A nanobody on a mixed helix, loop and strand surface of an Lrp/AsnC family regulator

The surface covered here runs from the end of a helix, through a short loop, into the strand that follows. It offers an aromatic ring, greasy side chains, polar asparagines, some acidic groups and exposed backbone. It belongs to an Lrp/AsnC family transcriptional regulator from the TACK group of archaea, and the sequence used may be only one domain of the protein. Every structure, contact and change in binding described below is a computed prediction; none has been measured in a laboratory.

Target sequence: MEEKIVAYALLNISVGKEYDVINKLNTIENVAEAHIVYGEYDVVIKIEAPTLKSLEKTVMAIRKIPGVIRSTTLIST

The binder is a nanobody, a single antibody domain that reaches its target through three variable loops, CDR1 to CDR3. Residues are numbered sequentially along each chain.

Starting binder sequence: QVQLQESGGGLVQAGGSLRLSCAASGHTLSKQTVGWFRQAPGKEREFVGAIDPRNGRTSYADSVKDRFTISRDNAKNTVYLEMNNLKPEDTAVYYCAANRFVVSNPDDSELWAYWGQGTQVTVSS

Modelled complex:
């Protein structure tokens, strides 16, 4: 049985950059969903990665997107 | 690089049926969220429906619910929009769009990265 690691990246994004960040996610592997939300965070990204190493690469790529102020990652059990 | 091509548009009588196709080159639609939009003359582009690549779940705008069906043929790398019981108000240019992931606000056209050129559907009374 194949298993994927599920994680959620919680992002704060610079004002007016939400669409740019969401569109840039199309270049990043392992992104399954993107949700524009209200509250403490601006966007929640669901990540499905085959290994912890690939999860780390995905998280680092998201953090590099211009407009991402902060990224907090929660790994699902 | 990513290219989407709609086909299957044309003239059809009210009450009739039509099937649109969205084919891709340069990527695999079975791993992409595919959506359909339409734009009637003088109106804003409007969301029609979408299909989730992982579970096959579909969603539809209220105006087409129960009349339109989105399906996927992975062997042909193609997504279809089956339109039944067509009405004159369904007349529009129909566009397919794609993303590599699911967005929570599919009706917001600015959240879709890849677009086709459109195909005309005309429903006569």
């Amino acid at each position: 049985m194949e298993e994927k690691i599920v994680a959620y990246a919680l992002l704060n994004i610079s004002v007016g950059k939400e669409y740019d960040v969401i569109n840039k996610l199309n270049t990043i592997e392992n992104v399954a969903e993107a949700h524009i939300v209200y509250g403490e965070y601006d966007v929640v990204i669901k990540i499905e990665a085959p290994t912890l190493k690939s999860l780390e690469k995905t998280v680092m790529a998201i953090r590099k997107i211009p407009g991402v102020i902060r990224s907090t990652t929660l790994i699902s059990t | 690089q990513v290219q989407l091509q709609e086909s299957g548009g044309g003239l059809v009588q009210a009450g009739g049926s039509l099937r649109l196709s969205c084919a891709a080159s340069g990527h695999t639609l079975s791993k992409q969220t595919v959506g359909w939009f339409r734009q009637a003359p003088g109106k804003e582009r409007e969301f029609v429906g979408a299909i989730d690549p992982r579970n096959g779940r579909t969603s539809y705008a209220d105006s087409v619910k129960d009349r339109f069906t989105i399906s996927r043929d992975n062997a042909k790398n193609t997504v279809y929009l089956e339109m039944n019981n067509l009405k004159p108000e369904d007349t529009a240019v129909y566009y397919c769009a794609a993303n590599r992931f699911v967005v929570s606000n599919p009706d917001d056209s600015e959240l879709w990265a890849y677009w086709g050129q459109g195909t005309q559907v005309t429903v006569s009374s």

In the starting model, CDR3 does most of the work. Binder Phe101 packs into a greasy patch that includes target Ile22, Leu25, Val31 and Ala34. Binder Val102 and Ser104 form backbone-to-backbone hydrogen bonds with the target strand at Ala32 and Ala34. Binder Arg100 bonds to target Asn26, Glu110 and Leu111 lie against target Tyr19, and Ala113 and Tyr114 pack on Asn26. From CDR2, binder Arg54 forms salt bridges with target Glu33 and Glu48. This design is the first reference.

Round 1 combines Arg100Lys + Ser104Met, both in CDR3. Predicted binding is weaker, and the starting design remains the reference. Arg100 had bonded to target Asn26 through both its backbone and its side chain, while Ser104 paired with the backbone of target Ala34 and packed on His35. The model does not place either new side chain reliably, so the new contacts cannot be read. Lysine keeps the positive charge but has fewer hydrogen-bonding groups than arginine, and methionine is larger and greasier than serine; either change may contribute, and the round does not separate them.

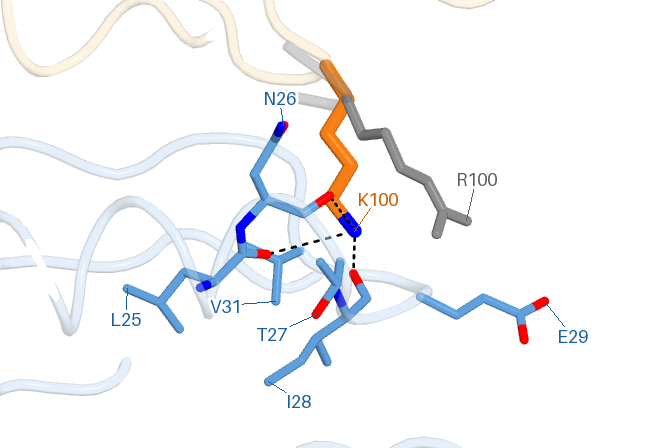
Binder Arg100Lys, with the old side chain in gray, the new one in orange and target residues, including Asn26, Ile28 and Val31, in blue. Each close-up shows one of several predicted models, with close polar atoms joined by dashes; the text follows the consensus of the predictions, so the two can differ.

Round 2 makes one mutation, Leu111Glu, in CDR3. It is predicted to destabilize the complex, so the reference stays as it was. Leu111 packs on target Tyr19, Ile22 and Ile36, a largely greasy setting. The glutamate has no dependable modelled position, but a negative charge is probably a poor replacement for a greasy side chain in such surroundings.

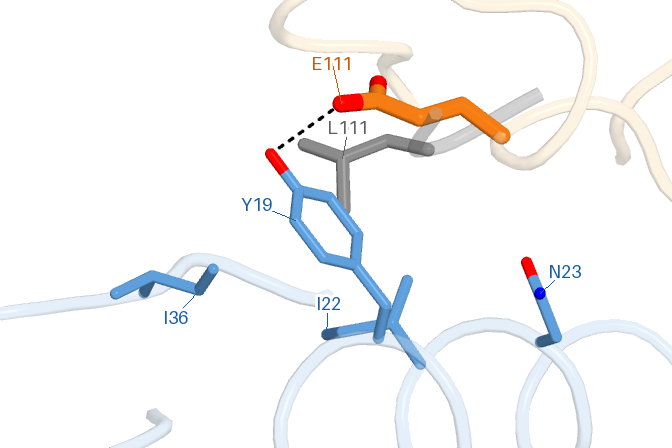
Binder Leu111Glu beside target Tyr19, Ile22, Asn23 and Ile36.

Round 3 pairs Phe101Val + Glu110Arg, both in CDR3. The pair is predicted to bind more tightly, and it becomes the new reference. Val101 gives up the contacts with target Ile22 and Ala32 but still packs on Leu25, Asn26, Val31, Glu33 and Ala34, and its backbone now bonds to Asn26. Arg110 still packs on target Tyr19 and adds a hydrogen bond to it, while the backbone bond to Asn23 is kept. Nearby, the unchanged binder Arg100 now also reaches the backbone of target Leu25, Ile28 and Val31, although Ser104 loses its backbone pairing with Ala34. The added hydrogen bonds plausibly outweigh the lost packing, but credit cannot be divided between the two mutations.

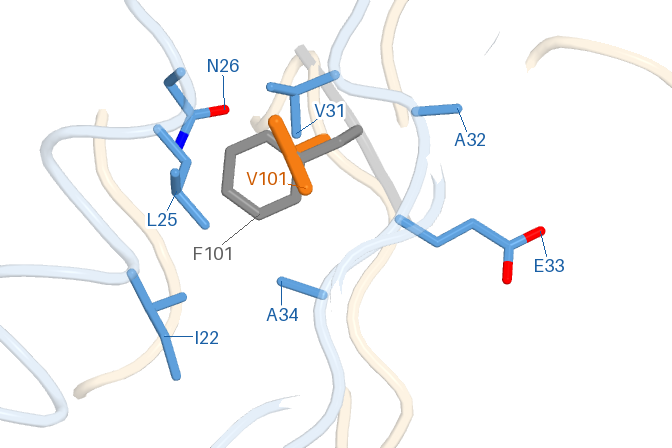
Binder Phe101Val near target Leu25, Asn26, Val31, Glu33 and Ala34.

Round 4 tries Arg100Gln + Arg110Tyr on that design. Predicted affinity falls sharply, and the reference is unchanged. Arg100 had been holding the backbone of target Leu25, Asn26, Ile28 and Val31 with its side chain, and Arg110 had been bonding to and packing on Tyr19. Neither replacement is placed with confidence. Both mutations remove a positive charge and shrink the capacity for hydrogen bonding, which may be the cost, though the round cannot say at which position.

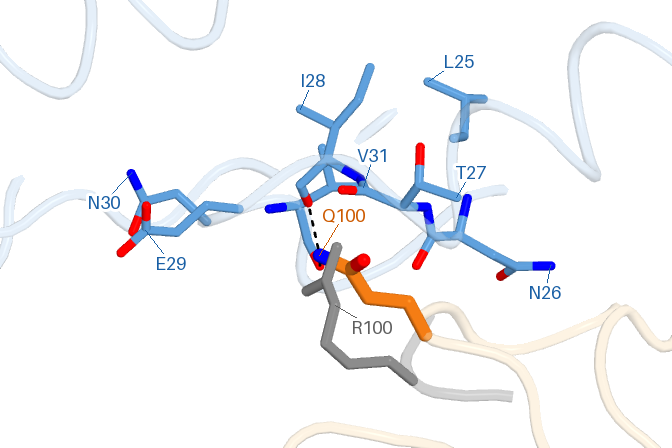
Binder Arg100Gln near target Leu25, Asn26, Ile28 and Val31.

Round 5 joins Gln32Tyr in CDR1 + Val102Thr in CDR3. Together they are predicted to be beneficial, and the reference now carries both. Residue 32 has no steady contact with the target before or after. Residue 102 keeps its backbone-to-backbone hydrogen bonds with target Ala32 and Ala34, which do not depend directly on the side chain. The listed contacts therefore do not explain the gain.

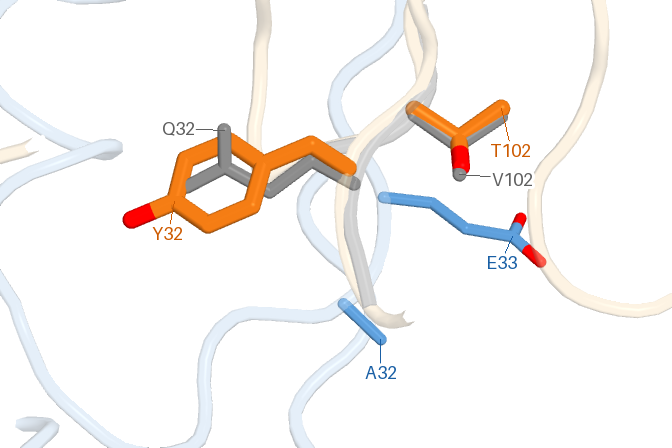
Binder Val102Thr and Gln32Tyr, with target Ala32 and Glu33.

Round 6 makes three mutations, Pro53Lys + Arg54Asp in CDR2 + Ser109Pro in CDR3. Predicted binding is stronger, and all three are carried forward in the new reference. The salt bridges of Arg54 in the starting model are no longer present in the design being mutated, where that side chain only grazes target Ala32, so replacing it gives up little. None of the three new residues holds a steady contact. The one change at the interface is indirect: binder Thr102 now packs on target Glu33. That is too little to account for the result with any certainty, or to show which mutation matters.

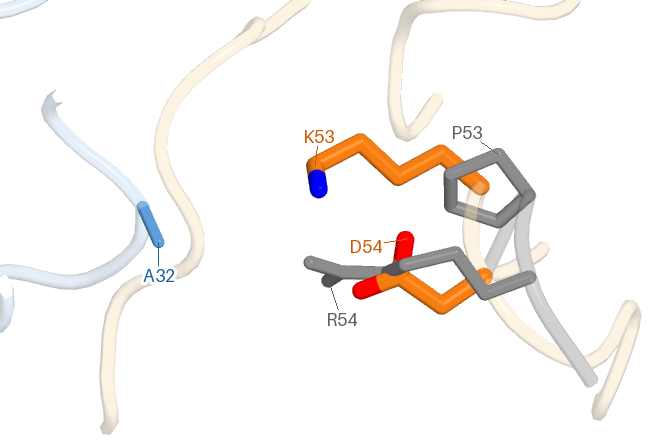
Binder Arg54Asp and Pro53Lys near target Ala32.

Round 7 changes three CDR3 residues, Asn99Ser + Thr102Ile + Val103Ile. The triple mutant is predicted to bind much more weakly, and the reference stands. Ser99 gains a hydrogen bond to target Asn26, which Asn99 had only brushed. Ile102 keeps the backbone pairing with Ala32 and Ala34 and the packing on Glu33, and Ile103 loses a light touch on Ile22. The more telling change is at unmutated Arg100, whose side chain no longer bonds to the backbone of target Leu25, Ile28 and Val31. Losing those polar contacts may explain the drop, but the responsible mutation is not isolated.

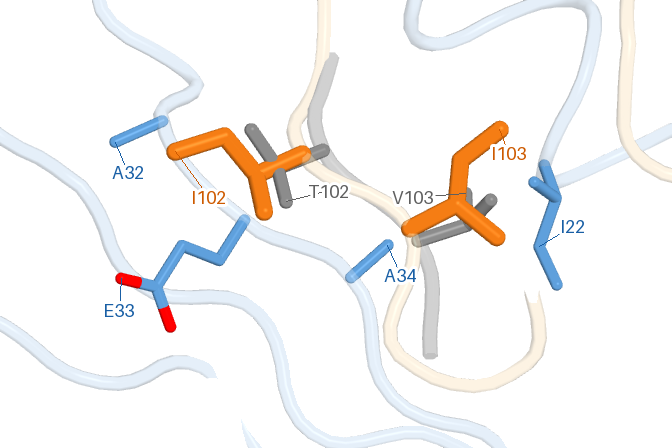
Binder Thr102Ile and Val103Ile near target Ile22, Ala32, Glu33 and Ala34.

Round 8 tests Asn55Asp in CDR2 + Arg100Lys in CDR3. Predicted affinity falls, and neither mutation is kept. Residue 55 has no steady contact in either form. Lys100 retains the backbone hydrogen bond to target Asn26, but the side-chain bonds to the backbone of Leu25, Asn26, Ile28 and Val31 all disappear. Since lysine is also positively charged, the likely inference is that charge alone does not replace arginine's several hydrogen-bonding groups, with the caveat that Asn55Asp came along.

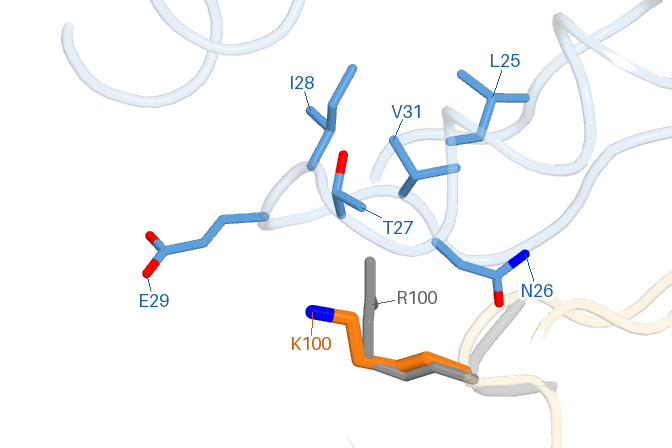
Binder Arg100Lys near target Leu25, Asn26, Ile28 and Val31.

Round 9 makes the single CDR3 mutation Ser104Ile. It is predicted to be strongly deleterious, leaving the reference in place. Ser104 makes a hydrogen bond to target His35; Ile104 packs on the same histidine without that bond. A small polar side chain has given way to a bulky greasy one, and the lost hydrogen bond is a reasonable explanation, since nothing else was mutated.

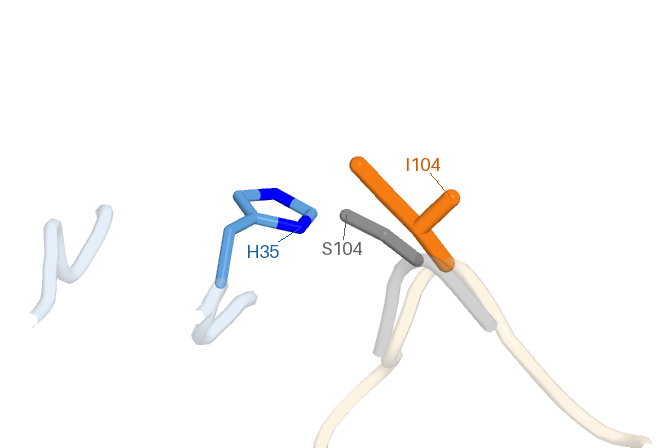
Binder Ser104Ile beside target His35.

Round 10 places Thr33His in CDR1. The mutation is predicted to stabilize the complex, and the reference now includes it. Neither threonine nor histidine at this position has a steady contact with the target. Because the mutation stands alone, the predicted gain belongs to it, but the contacts offer no reason for it.

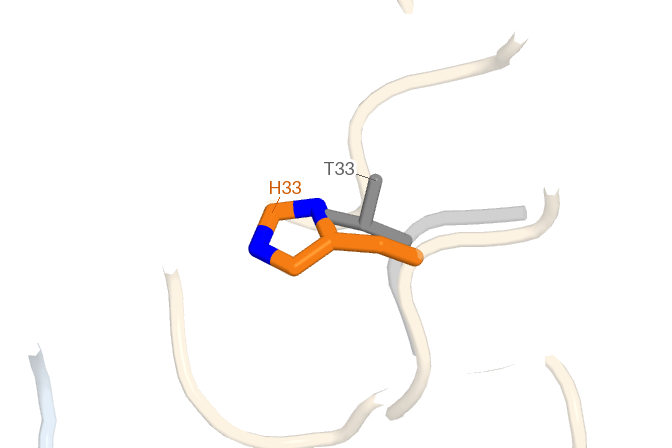
Binder Thr33His, with no target residue close enough to be drawn.

Round 11 pairs Arg100Phe + Val103Asn in CDR3. Predicted binding is far weaker, so the reference does not change. Phe100 keeps only the backbone hydrogen bond to target Asn26; the side-chain bonds to the backbone of Leu25, Asn26, Ile28 and Val31 are gone. Asn103, like Val103, lightly touches Ile22 and Ala34, and it also brushes His35. An aromatic ring cannot supply the hydrogen bonds of arginine, a probable part of the loss, though Val103Asn may add to it.

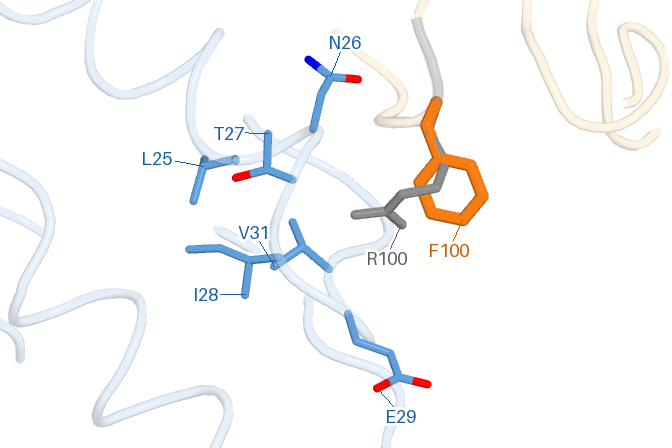
Binder Arg100Phe near target Leu25, Asn26, Ile28 and Val31.

Round 12 introduces Leu111Arg + Trp112Asp, neighbours in CDR3. The pair is predicted to destabilize the complex severely, and the reference is retained. Leu111 packs on target Tyr19 and Ile22, whereas Arg111 keeps only Tyr19. Residue 112 grazes target Asn23 in both forms, and the packing of binder Thr102 on Glu33 is lost. A charged side chain probably suits the greasy Ile22 poorly, but the contribution of Trp112Asp remains unknown.

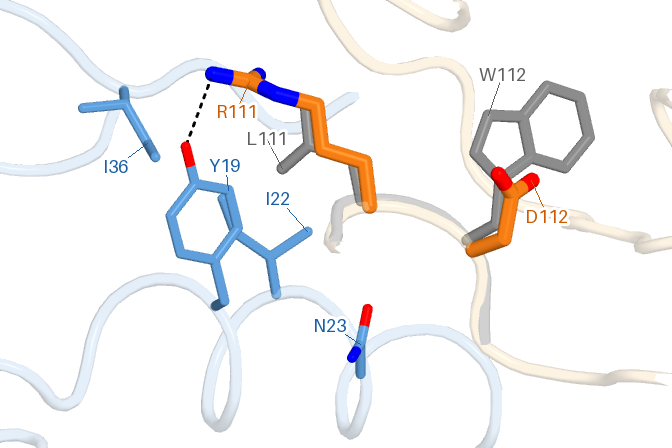
Binder Leu111Arg and Trp112Asp near target Tyr19, Ile22, Asn23 and Ile36.

Round 13 combines Val101Thr + Arg110Phe, again in CDR3. Predicted affinity drops by a large margin, and the reference holds. Val101 packs on target Leu25, Asn26, Val31, Glu33 and Ala34, while Arg110 bonds to and packs on Tyr19. The model gives no trustworthy position for either replacement. Threonine is more polar than valine, and phenylalanine lacks arginine's charge and hydrogen-bonding groups, so both could plausibly hurt; their effects cannot be told apart.

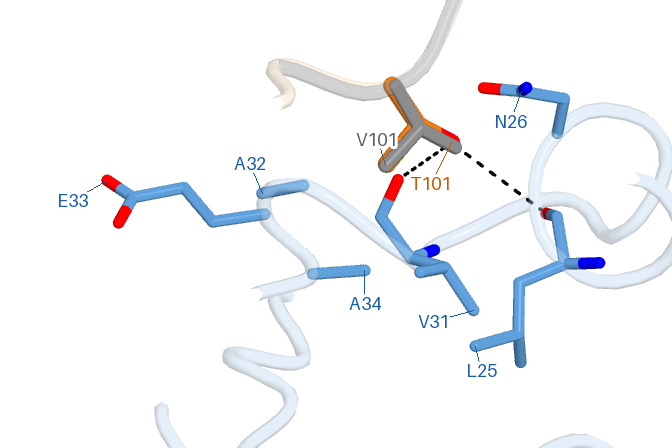
Binder Val101Thr near target Leu25, Asn26, Val31, Glu33 and Ala34.

Round 14 examines Ser104Pro by itself. The mutant is predicted to bind far more weakly, and serine stays in the reference. Pro104 still packs on target His35, but the hydrogen bond that Ser104 makes to it is lost. Proline's side chain has no polar group to restore that bond, which probably accounts for some of the loss.

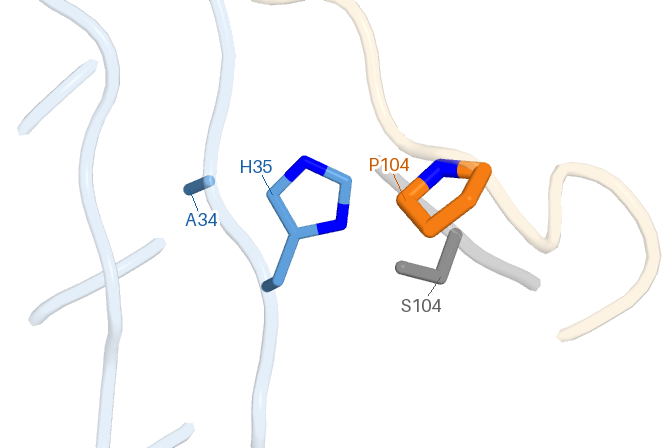
Binder Ser104Pro near target Ala34 and His35.

Round 15 substitutes Val101Ile alone. It is predicted to be neutral, and the reference keeps valine. Ile101 still packs on target Leu25, Asn26 and Val31 and keeps the backbone hydrogen bond to Asn26, but it loses contact with Glu33 and Ala34. Binder Thr102 also stops packing on Glu33. The two side chains are similarly greasy and close in size, which may be why the prediction hardly moves.

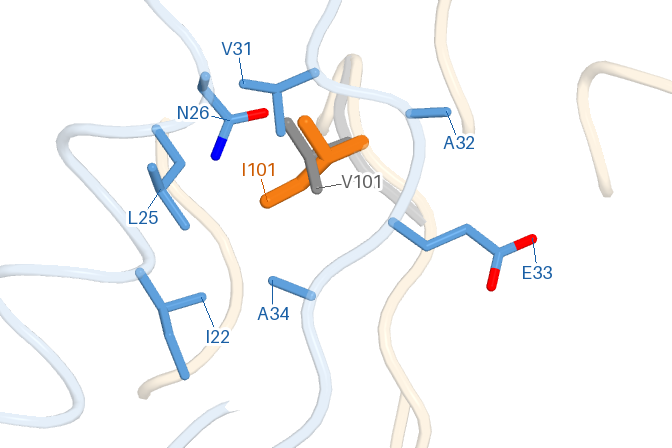
Binder Val101Ile near target Leu25, Asn26, Val31, Glu33 and Ala34.

Round 16 brings together Thr28Ala in CDR1 + Asp54Tyr in CDR2 + Arg100Ala in CDR3. Predicted binding is weaker, and the reference is unchanged. Residue 28 has no steady contact in either form, and Tyr54 only skims target Ala32. Ala100 preserves the backbone hydrogen bond to target Asn26 but has no side chain able to reach the backbone of Leu25, Asn26, Ile28 and Val31. That loss is the clearest candidate, although three mutations were made at once.

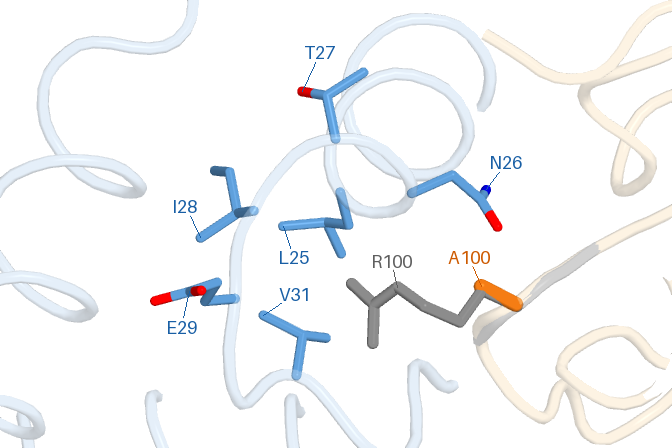
Binder Arg100Ala near target Leu25, Asn26, Ile28 and Val31.

The best design overall is therefore the reference set in round 10. It differs from the start by Gln32Tyr + Thr33His + Pro53Lys + Arg54Asp + Phe101Val + Val102Thr + Ser109Pro + Glu110Arg, and is predicted to bind far more tightly than the starting design.

Final binder sequence: QVQLQESGGGLVQAGGSLRLSCAASGHTLSKYHVGWFRQAPGKEREFVGAIDKDNGRTSYADSVKDRFTISRDNAKNTVYLEMNNLKPEDTAVYYCAANRVTVSNPDDPRLWAYWGQGTQVTVSS

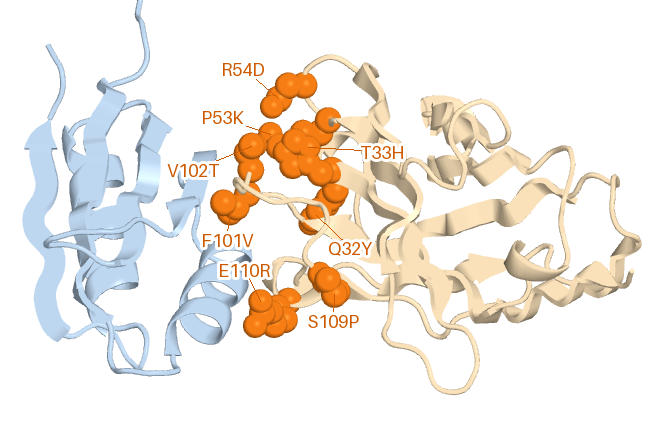
The whole final complex, with the target in pale blue, the binder in pale orange and the side chains that differ from the start shown as orange spheres.

What this target wants, according to the predictions, is a CDR3 that combines specific polar contacts with modest greasy packing. They favor arginine at binder position 100, where its side chain bonds to the exposed backbone of target Leu25, Asn26, Ile28 and Val31. Lysine, glutamine, phenylalanine and alanine all came with predicted losses there, though always alongside other mutations. At position 104 they favor a small polar serine facing target His35: isoleucine and proline each cost much on their own.

Position 111 calls for a greasy side chain against target Tyr19 and Ile22. Glutamate alone was unfavorable, and arginine fared badly alongside another mutation. Position 101 accepts valine or isoleucine about equally, while threonine appeared only in a poor pair. Arginine at 110 suits target Tyr19 and Asn23 in the model, but its benefit was never separated from that of Val101. At 102, threonine keeps the backbone pairing with the target strand, and its own contribution is likewise unresolved.

Outside the main contacts, Thr33His is the one isolated gain; the mutations at 32, 53, 54 and 109 helped only as parts of groups, for reasons the contacts do not show. The predictions advise against charge at 111, greasy replacements at 104, and any mutation that costs Arg100 its hold on the target backbone.